Designing an antibody Fv against ribosomal protein L23a

The target is a eukaryotic protein inferred to be 60S ribosomal protein L23a.

Target sequence: MMELMLDCIKVRTSVHFYRPKTLKLARNPRYPRKSVPKRDKLDAYAIVKHPLTTESAMKKIEDTNTLVFIVDVHANKPQIKSAVKKLYNIDVQKVNTLVTPHHNKKAYVRLAPDYDALDVANKIGII

Starting Fv, numbered sequentially along each chain: VH: EVQLVESGGGLVQPKGSLKLSCAASGFDFSTNIFNWVRQAPGKGLEWVARIYVSKKSIVTYYADSVKDRFTISRDDSQSMLYLQMNNLKTEDTAMYYCVRVLNGYWGQGTSVTVSS VL: DIQMTQSPASLSASVGETVTITCRASGNIHRALAWFQQKQGKSPQLLVYNARVLADGVPSRFSGSGSGTQYSLKINSLQPEDFGSYYCQHSYSSSWTFGGGTKLEIK

The two are predicted to dock like this:
Amino acid sequence: MMELMLDCIKVRTSVHFYRPKTLKLARNPRYPRKSVPKRDKLDAYAIVKHPLTTESAMKKIEDTNTLVFIVDVHANKPQIKSAVKKLYNIDVQKVNTLVTPHHNKKAYVRLAPDYDALDVANKIGII
Amino acid sequence: EVQLVESGGGLVQPKGSLKLSCAASGFDFSTNIFNWVRQAPGKGLEWVARIYVSKKSIVTYYADSVKDRFTISRDDSQSMLYLQMNNLKTEDTAMYYCVRVLNGYWGQGTSVTVSS
Amino acid sequence: DIQMTQSPASLSASVGETVTITCRASGNIHRALAWFQQKQGKSPQLLVYNARVLADGVPSRFSGSGSGTQYSLKINSLQPEDFGSYYCQHSYSSSWTFGGGTKLEIK
């Protein structure tokens, strides 16, 4: 069914011309905007340096279901979460970080509730 | 100060039994993982057994050479670790060490000699 | 079961020399490896854990390295107190397995 459009001259009722809303389309570039994929400079082994096994770190295992790692200073929380999941094949609930005076970053990696941090630490041999 | 003191070693005949004890002090016993490790005279170290608590359940592991003959246990209220050794053999002759896994603290050991 | 092969079984060296002890695992132990020192008549002492991390109070002349199945302990500038026996140990999969040991003697 063909619909006849009746166009009338639009009367401007405001001083400002507002840009009419146009159809949004997905971007379809004529060429890739990146010619070479960027290499990941921080792999999981570069991000997670080693576990921390101090008395305070053991208390975190018991109290808050949390493993403590020394990580790269430049790693962010999503990178740390992904690295720990990749290295140890465990689900991480939350990551908190702290930069120490010795220019190290501690990562407090809380495990998902279905994991017991002490049992995981035992099975993967970090203690 | 972390201390682990083994006791209960001695001379015992083959097929006999012996119970070793390890008194722990200076740390929170209940959250730690413990091993027994032995060293036959002039020989290397051999792991014997492991115990820890996971989700209020005791978890134990044993070396194949002692499985079904040795039992590791703990009394958290007294901070004591035990090793019940049954059906002893001459190859069980060794110095037995109580070990806290965290930071690798070892006791002085207690000597067990299994001989006719 | 993952076995540990430690070499050499014995090693003679002079004070001030640098020595290296190696351990090979029969399967990947994911850096769950420790090094212990045992002096004559004494209990073992932890030197290195997680393959590369020095335990508290251990001199910096000790260093661990390795990953996968190959690991080593390096001792720079040997001191008289460094002579004794050395053991590697893996803790992967909830059991401990020790290497056969290395006796380090004064030349």
């Amino acid at each position: 069914m063909m619909e006849l459009m009746l166009d009338c001259i639009k009367v401007r009722t405001s001083v400002h011309f507002y840009r009419p809303k146009t159809l949004k389309l997905a971007r379809n570039p004529r060429y890739p905007r990146k010619s070479v994929p960027k290499r990941d400079k921080l792999d999981a082994y570069a991000i997670v340096k080693h576990p921390l096994t101090t008395e305070s770190a053991m208390k975190k295992i018991e109290d808050t279901n949390t493993l403590v790692f020394i990580v790269d200073v430049h790693a962010n929380k999503p990178q740390i979460k992904s690295a720990v999941k990749k290295l140890y094949n465990i689900d991480v609930q939350k990551v908190n970080t702290l930069v120490t005076p010795h220019h190290n970053k501690k990562a407090y990696v809380r495990l998902a509730p279905d994991y017991d941090a002490l049992d995981v630490a035992n099975k993967i041999g970090i203690i | 100060e972390v201390q682990l003191v083994e006791s209960g070693g001695g001379l015992v005949q083959p097929k006999g039994s012996l119970k070793l004890s390890c008194a722990a002090s200076g740390f929170d016993f209940s959250t730690n993982i413990f091993n027994w490790v032995r060293q036959a005279p002039g020989k290397g170290l051999e792991w014997v057994a492991r115990i820890y608590v996971s989700k209020k359940s005791i978890v134990t592991y044993y070396a194949d050479s002692v499985k079904d003959r040795f039992t590791i246990s703990r009394d958290d209220s007294q901070s004591m670790l035990y090793l019940q050794m049954n059906n002893l053999k001459t190859e069980d002759t060794a110095m037995y060490y109580c070990v806290r896994v965290l930071n690798g603290y070892w006791g002085q050991g207690t000597s067990v000699t299994v001989s006719s | 079961d993952i076995q540990m092969t430690q070499s050499p079984a014995s090693l003679s060296a002079s004070v001030g020399e640098t020595v290296t002890i190696t351990c090979r695992a029969s399967g990947n132990i994911h850096r769950a490896l420790a090094w212990f020192q045992q002096k004559q008549g004494k209990s073992p002492q932890l030197l290195v854990y997680n393959a590369r991390v020095l335990a508290d109070g251990v001199p910096s002349r000790f260093s661990g390295s390795g990953s996968g199945t190959q690991y080593s302990l390096k001792i720079n500038s040997l001191q008289p107190e460094d002579f004794g026996s050395y053991y590697c140990q893996h803790s992967y999969s909830s059991s401990w397995t020790f290497g056969g040991g290395t006796k380090l003697e004064i030349k």

All structures and effects here come from comparing computed models of the complex, and none is measured.

1. Q: VH Tyr52, in CDR-H2, lies against the target's Leu118, Asp119 and Asn122, hydrogen bonding to Asp119 and Asn122. What does Y52H do? A: The predicted effect is strongly negative, and the parent, the best design so far, stays. The variant cannot be placed reliably on the target. Histidine's smaller, more polar ring may cover this helix too poorly.

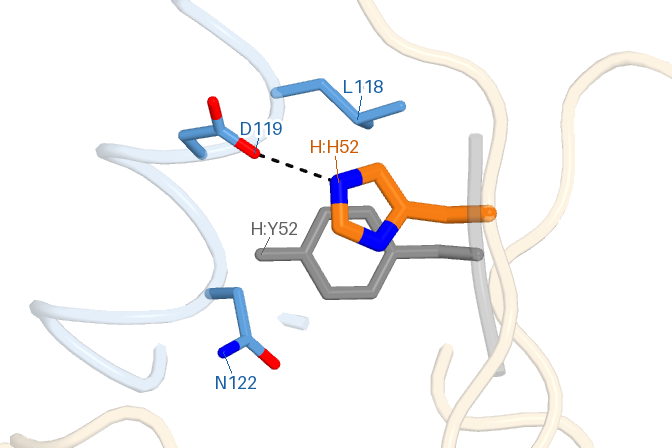
VH Y52H beside target Leu118, Asp119 and Asn122, with the old side chain gray, the new one orange and target residues blue. Throughout, dashed lines are the polar contacts of just the one model drawn; the text counts only contacts that most of the models share.

2. Q: VH Leu102, in CDR-H3, rests on target Thr53 and Met58. How does L102F fare? A: Computed binding goes up sharply, and this variant becomes the parent. Phenylalanine keeps Met58 and reaches Ile61, Leu118 and Ile126, so the larger ring probably fills a hydrophobic hollow that leucine leaves partly empty. Neighboring contacts rearrange too, with VH Asn103 gaining a hydrogen bond to the target's Thr53 backbone.

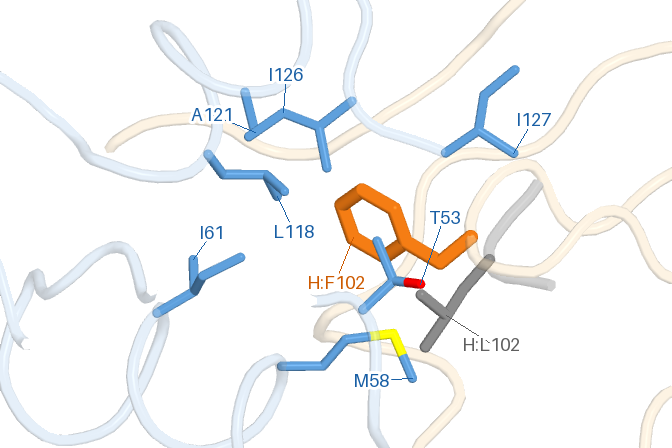
VH L102F among target Thr53, Met58, Ile61, Leu118, Ala121, Ile126 and Ile127.

3. Q: VH Arg100, also in CDR-H3, forms a salt bridge with Glu55 on a target helix. What follows from R100G? A: The variant is far inferior by the score and is dropped. Glycine makes no lasting contact, while VH Phe102 loses target Ile126 and VH Asn103 loses its bond to the Thr53 backbone. The salt bridge may both attract the target and steady the loop.

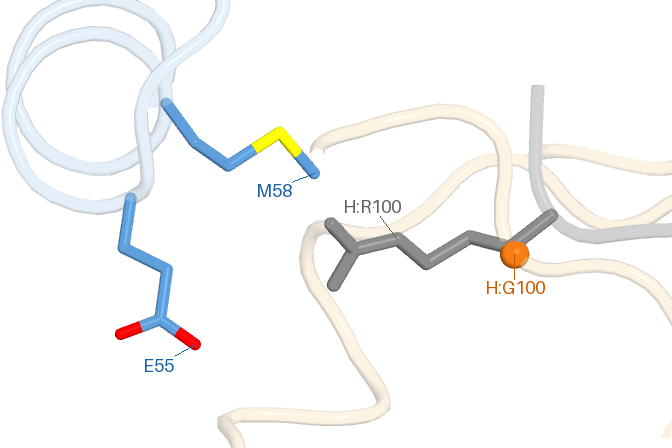
VH R100G near target Glu55 and Met58.

4. Q: VL Tyr49, a framework residue, leans on Ile127 at the end of the target chain. What happens with Y49R? A: Predicted affinity is higher, and the mutation joins Phe102 in the parent. Arginine still lies against Ile127 and adds hydrogen bonds to the backbone of Pro51 and Ile127. Its long stem seems to preserve the packing while its charged tip reaches exposed backbone oxygens.

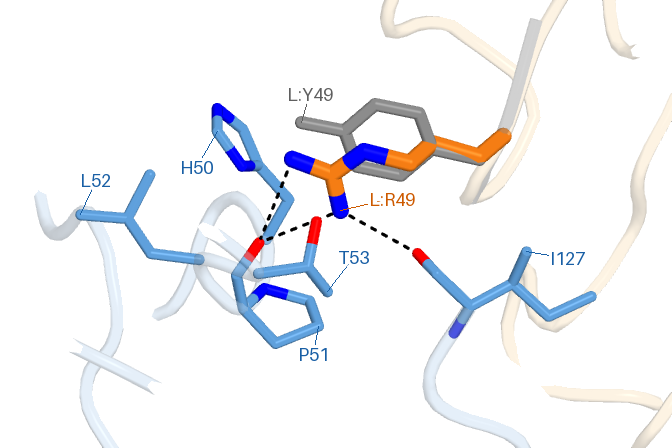
VL Y49R with target His50, Pro51, Leu52, Thr53 and Ile127.

5. Q: VL Asn50, in CDR-L2, hydrogen bonds to the backbone of target Lys49 and sits against His50 and Pro51. What is the effect of N50S? A: Computed binding is essentially unchanged, so the parent stands. The shorter serine loses the hydrogen bond and only grazes His50 and Pro51, suggesting that asparagine's contacts with this strand contribute little.

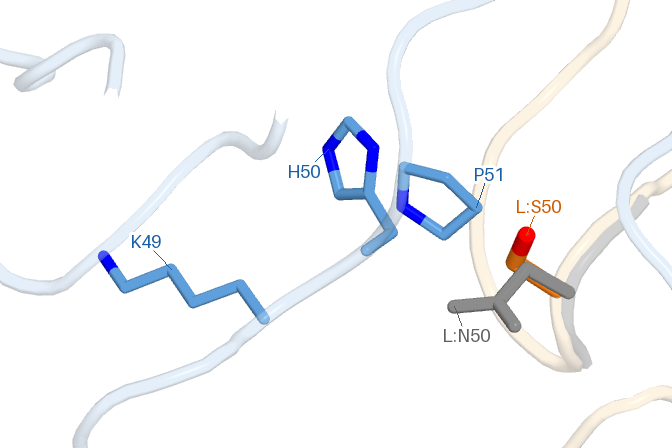
VL N50S beside target Lys49, His50 and Pro51.

6. Q: In CDR-H2, VH Arg50 hydrogen bonds to target Asn122, while VH Tyr52 engages Leu118, Asp119 and Asn122. What do R50A and Y52N do together? A: Predicted affinity is much lower, and neither is kept. No dependable binding arrangement emerges. Shortening both side chains plausibly removes the hold on this helix, but their separate effects are unknown.

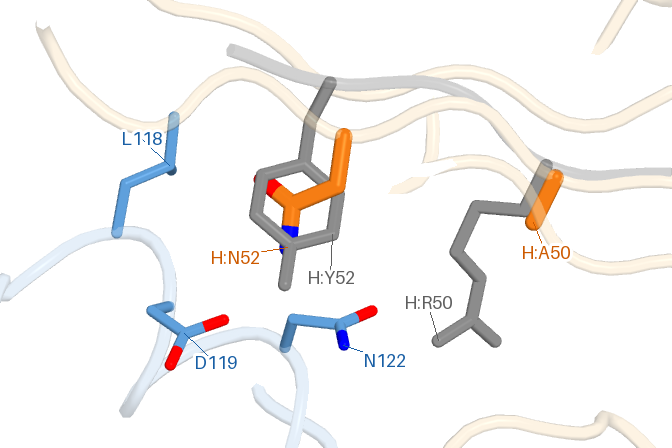
VH R50A and Y52N, overlaid on the parent's pose, with target Leu118, Asp119 and Asn122.

7. Q: VH Thr31, in CDR-H1, touches target Glu62, and VH Tyr52 spans Leu118, Asp119 and Asn122. How does T31S combined with Y52Q perform? A: The pair is far inferior by the score and is discarded. The position of the Fv on the target is uncertain. Given trial 1, losing the tyrosine is a reasonable suspect, although T31S could contribute as well.

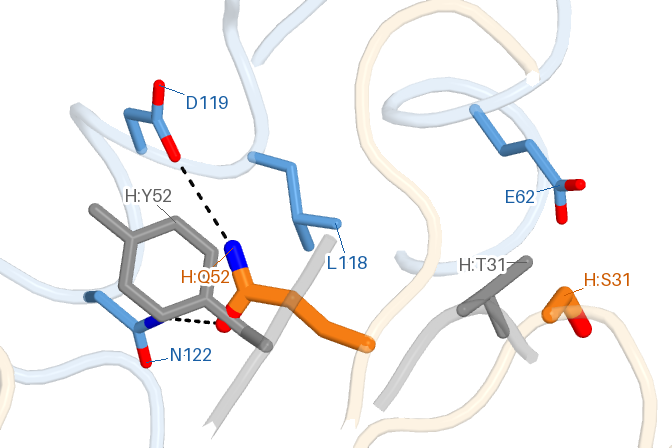
VH T31S and Y52Q with target Glu62, Leu118, Asp119 and Asn122.

8. Q: VH Tyr52 packs against target Leu118, Asp119 and Asn122 and also offers hydrogen bonds. What does removing its hydroxyl with Y52F do? A: Computed binding goes down, so tyrosine stays. Phenylalanine covers the same residues but forms no hydrogen bond to Asp119 or Asn122. The loss is milder than with histidine, which suggests that the six-membered ring holds the arrangement together and the hydroxyl adds to it.

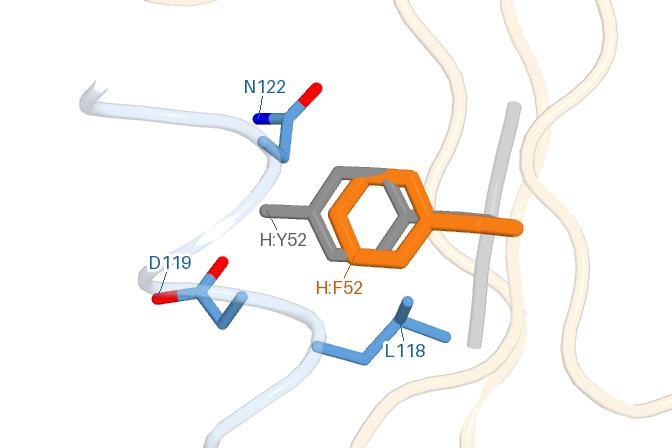
VH Y52F against target Leu118, Asp119 and Asn122.

9. Q: What about Y52D, which puts a carboxylate where VH Tyr52 meets target Leu118, Asp119 and Asn122? A: The predicted effect is heavily negative, and the parent is retained. The Fv settles into a different orientation, with the aspartate making no consistent target contact. Loss of the ring is the likely cause, perhaps compounded by repulsion from Asp119.

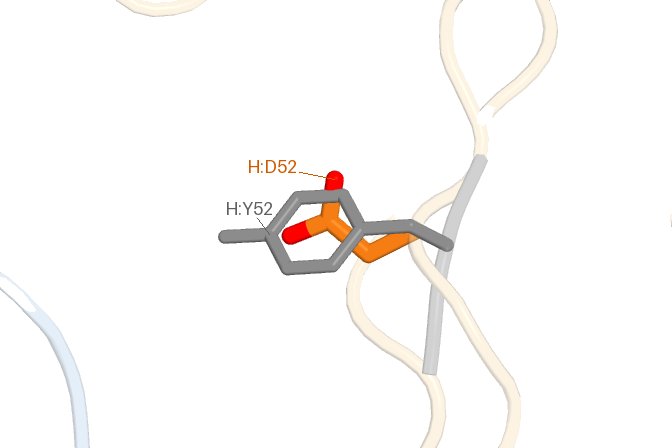
VH Y52D, with the parent laid onto the variant's pose and no target residue close enough to draw.

10. Q: VH Lys55, in CDR-H2, lies against Asp116 in a target loop. What comes of K55R? A: Predicted affinity is about level, and lysine remains. Arginine contacts Tyr115 and Asp116 and hydrogen bonds to the backbone of Asp114 and Tyr115. Meanwhile, VH Ser54 loses its bond to Asp116 and VL Asn50 slips off Pro51, so gains and losses may cancel.

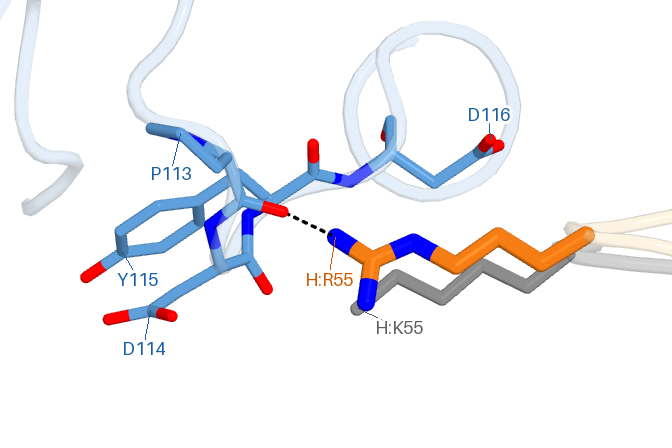
VH K55R near target Pro113, Asp114, Tyr115 and Asp116.

11. Q: VL Asn50 bonds to the target's Lys49 backbone and touches His50 and Pro51. How does the acidic replacement N50E compare? A: The predicted effect is neutral, and it is not adopted. Glutamate keeps contact with His50 and Pro51 but gives up the backbone bond. Together with the serine result, this points to a tolerant position.

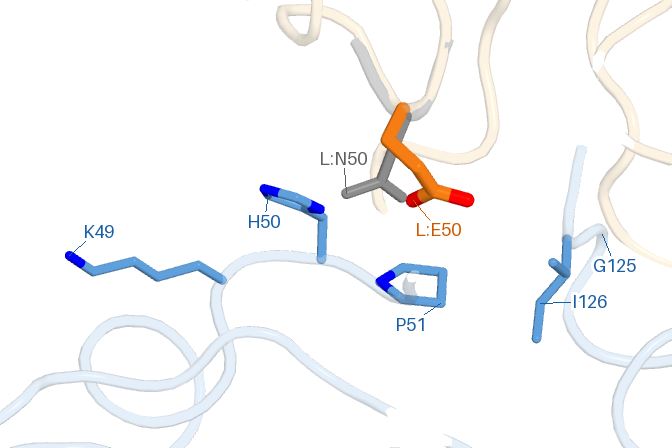
VL N50E with target Lys49, His50, Pro51, Gly125 and Ile126.

12. Q: VH Asn103, in CDR-H3, hydrogen bonds to both the backbone and side chain of target Thr53. What does N103V change? A: Predicted affinity is lower, so asparagine is kept. Valine only brushes Thr53, and its side chain cannot form hydrogen bonds. This part of the target loop appears to need a polar partner.

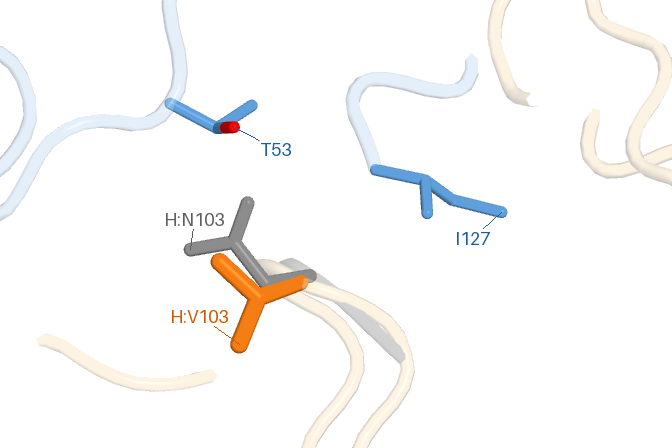
VH N103V near target Thr53 and Ile127.

13. Q: VH Asp28, in CDR-H1, sits near the similarly charged target Glu62. VL Ser91, in CDR-L3, bonds to the Gly125 backbone and touches Gly125 and Ile127. What results from VH D28E with VL S91Q? A: Computed binding holds roughly steady, and the parent carries on. Glutamate leaves the like charges close together, while glutamine touches the same residues as serine and bonds to Gly125 through its own backbone. Little changes chemically at either contact, though opposing effects could be hidden.

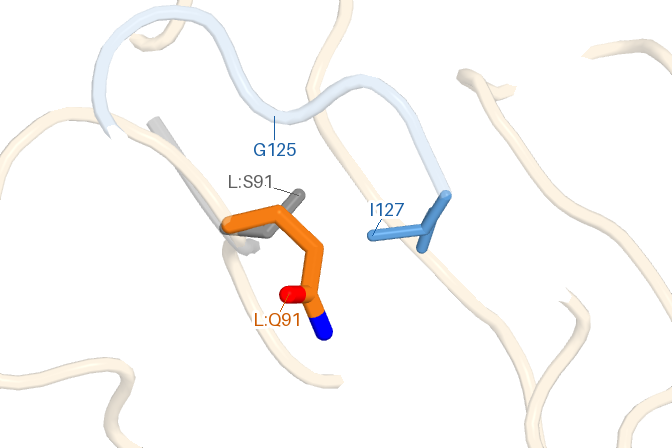
VL S91Q beside target Gly125 and Ile127.

14. Q: VH Arg100 pairs with target Glu55. What happens with R100Q, a polar but uncharged replacement? A: Computed binding goes down steeply, and arginine stays. Glutamine finds no stable partner, and hydrogen bonds from VH Asn103 to Thr53 and from VL Arg49 to Ile127 disappear. Since glycine fares similarly, the position probably needs arginine's positive charge and reach.

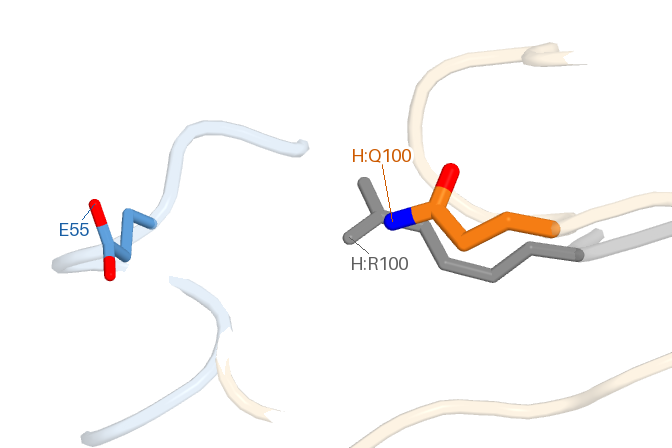
VH R100Q near target Glu55.

15. Q: VL His30, in CDR-L1, hydrogen bonds to target Tyr45, while VL Tyr92, in CDR-L3, only skims Lys123, Ile124 and Gly125. How do H30M and Y92W fare together? A: The pair is superior by the score, and both enter the parent. Methionine settles against Tyr45 and Leu87, and tryptophan against Tyr88 and Ile124. VL Arg31 and Ser94 also gain hydrogen bonds to the target backbone. Better coverage of a hydrophobic patch is the likely reason, but neither mutation can be credited alone.

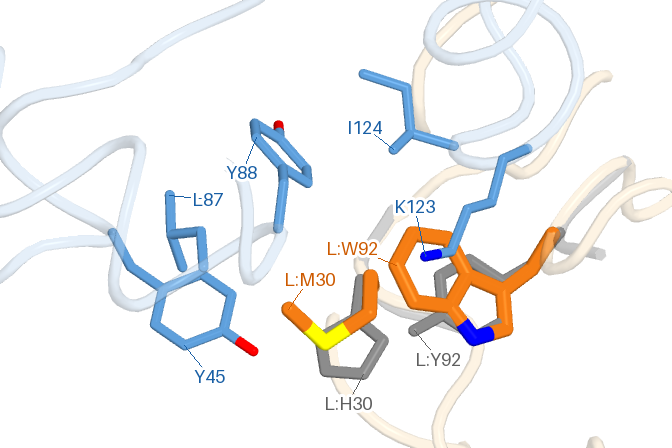
VL H30M and Y92W with target Tyr45, Leu87, Tyr88, Lys123 and Ile124.

16. Q: VL Arg31, in CDR-L1, rests on target Tyr45 and hydrogen bonds to the backbone of Tyr45 and Val48. What does R31Y do? A: The predicted effect is negative, leaving the parent in place. Tyrosine still contacts Tyr45 but makes none of those bonds, and others to target Asn122 and Lys123 are lost elsewhere. Packing alone apparently cannot replace arginine's grip on the backbone.

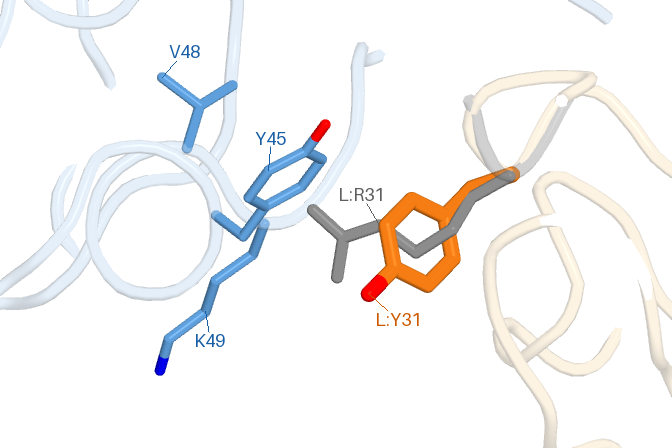
VL R31Y beside target Tyr45, Val48 and Lys49.

The best design is the one from trial 15, carrying VH L102F and VL Y49R, H30M and Y92W. Its predicted affinity is far higher than the starting design's, and its interface is modelled with confidence.

Final sequence: VH: EVQLVESGGGLVQPKGSLKLSCAASGFDFSTNIFNWVRQAPGKGLEWVARIYVSKKSIVTYYADSVKDRFTISRDDSQSMLYLQMNNLKTEDTAMYYCVRVFNGYWGQGTSVTVSS VL: DIQMTQSPASLSASVGETVTITCRASGNIMRALAWFQQKQGKSPQLLVRNARVLADGVPSRFSGSGSGTQYSLKINSLQPEDFGSYYCQHSWSSSWTFGGGTKLEIK

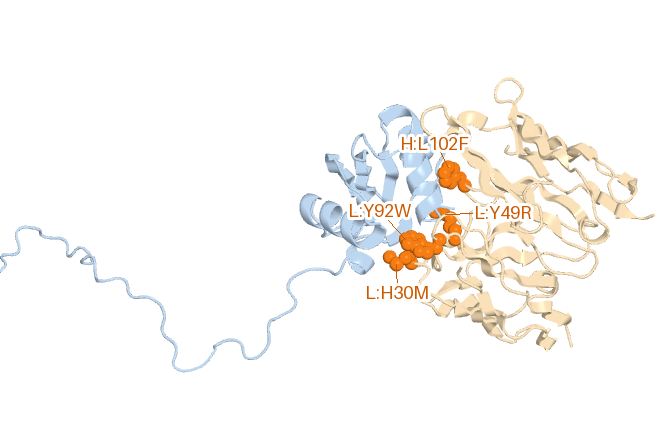
The whole final complex, with the target pale blue, the Fv pale orange and side chains that differ from the start as orange spheres.

The predictions favor three main anchors. VH 52 needs tyrosine, whose ring and hydroxyl meet the target helix at Leu118, Asp119 and Asn122. VH 100 needs arginine opposite target Glu55. VH 102 does best with phenylalanine, which fills the space among target Met58, Ile61, Leu118 and Ile126.

Around these anchors, the models favor hydrogen bond donors facing the target's backbone: VL Arg49 at Pro51 and Ile127, VL Arg31 at Tyr45 and Val48, and VH Asn103 at Thr53. They also favor the hydrophobic pair VL Met30 and Trp92 over target Tyr45, Leu87, Tyr88 and Ile124. VL 50 accepts serine or glutamate, and VH 55 accepts arginine, with little predicted change.

The changes to avoid are smaller polar or acidic residues at VH 52, loss of the charge at VH 100, and trading the hydrogen bonds of VH 103 or VL 31 for packing alone.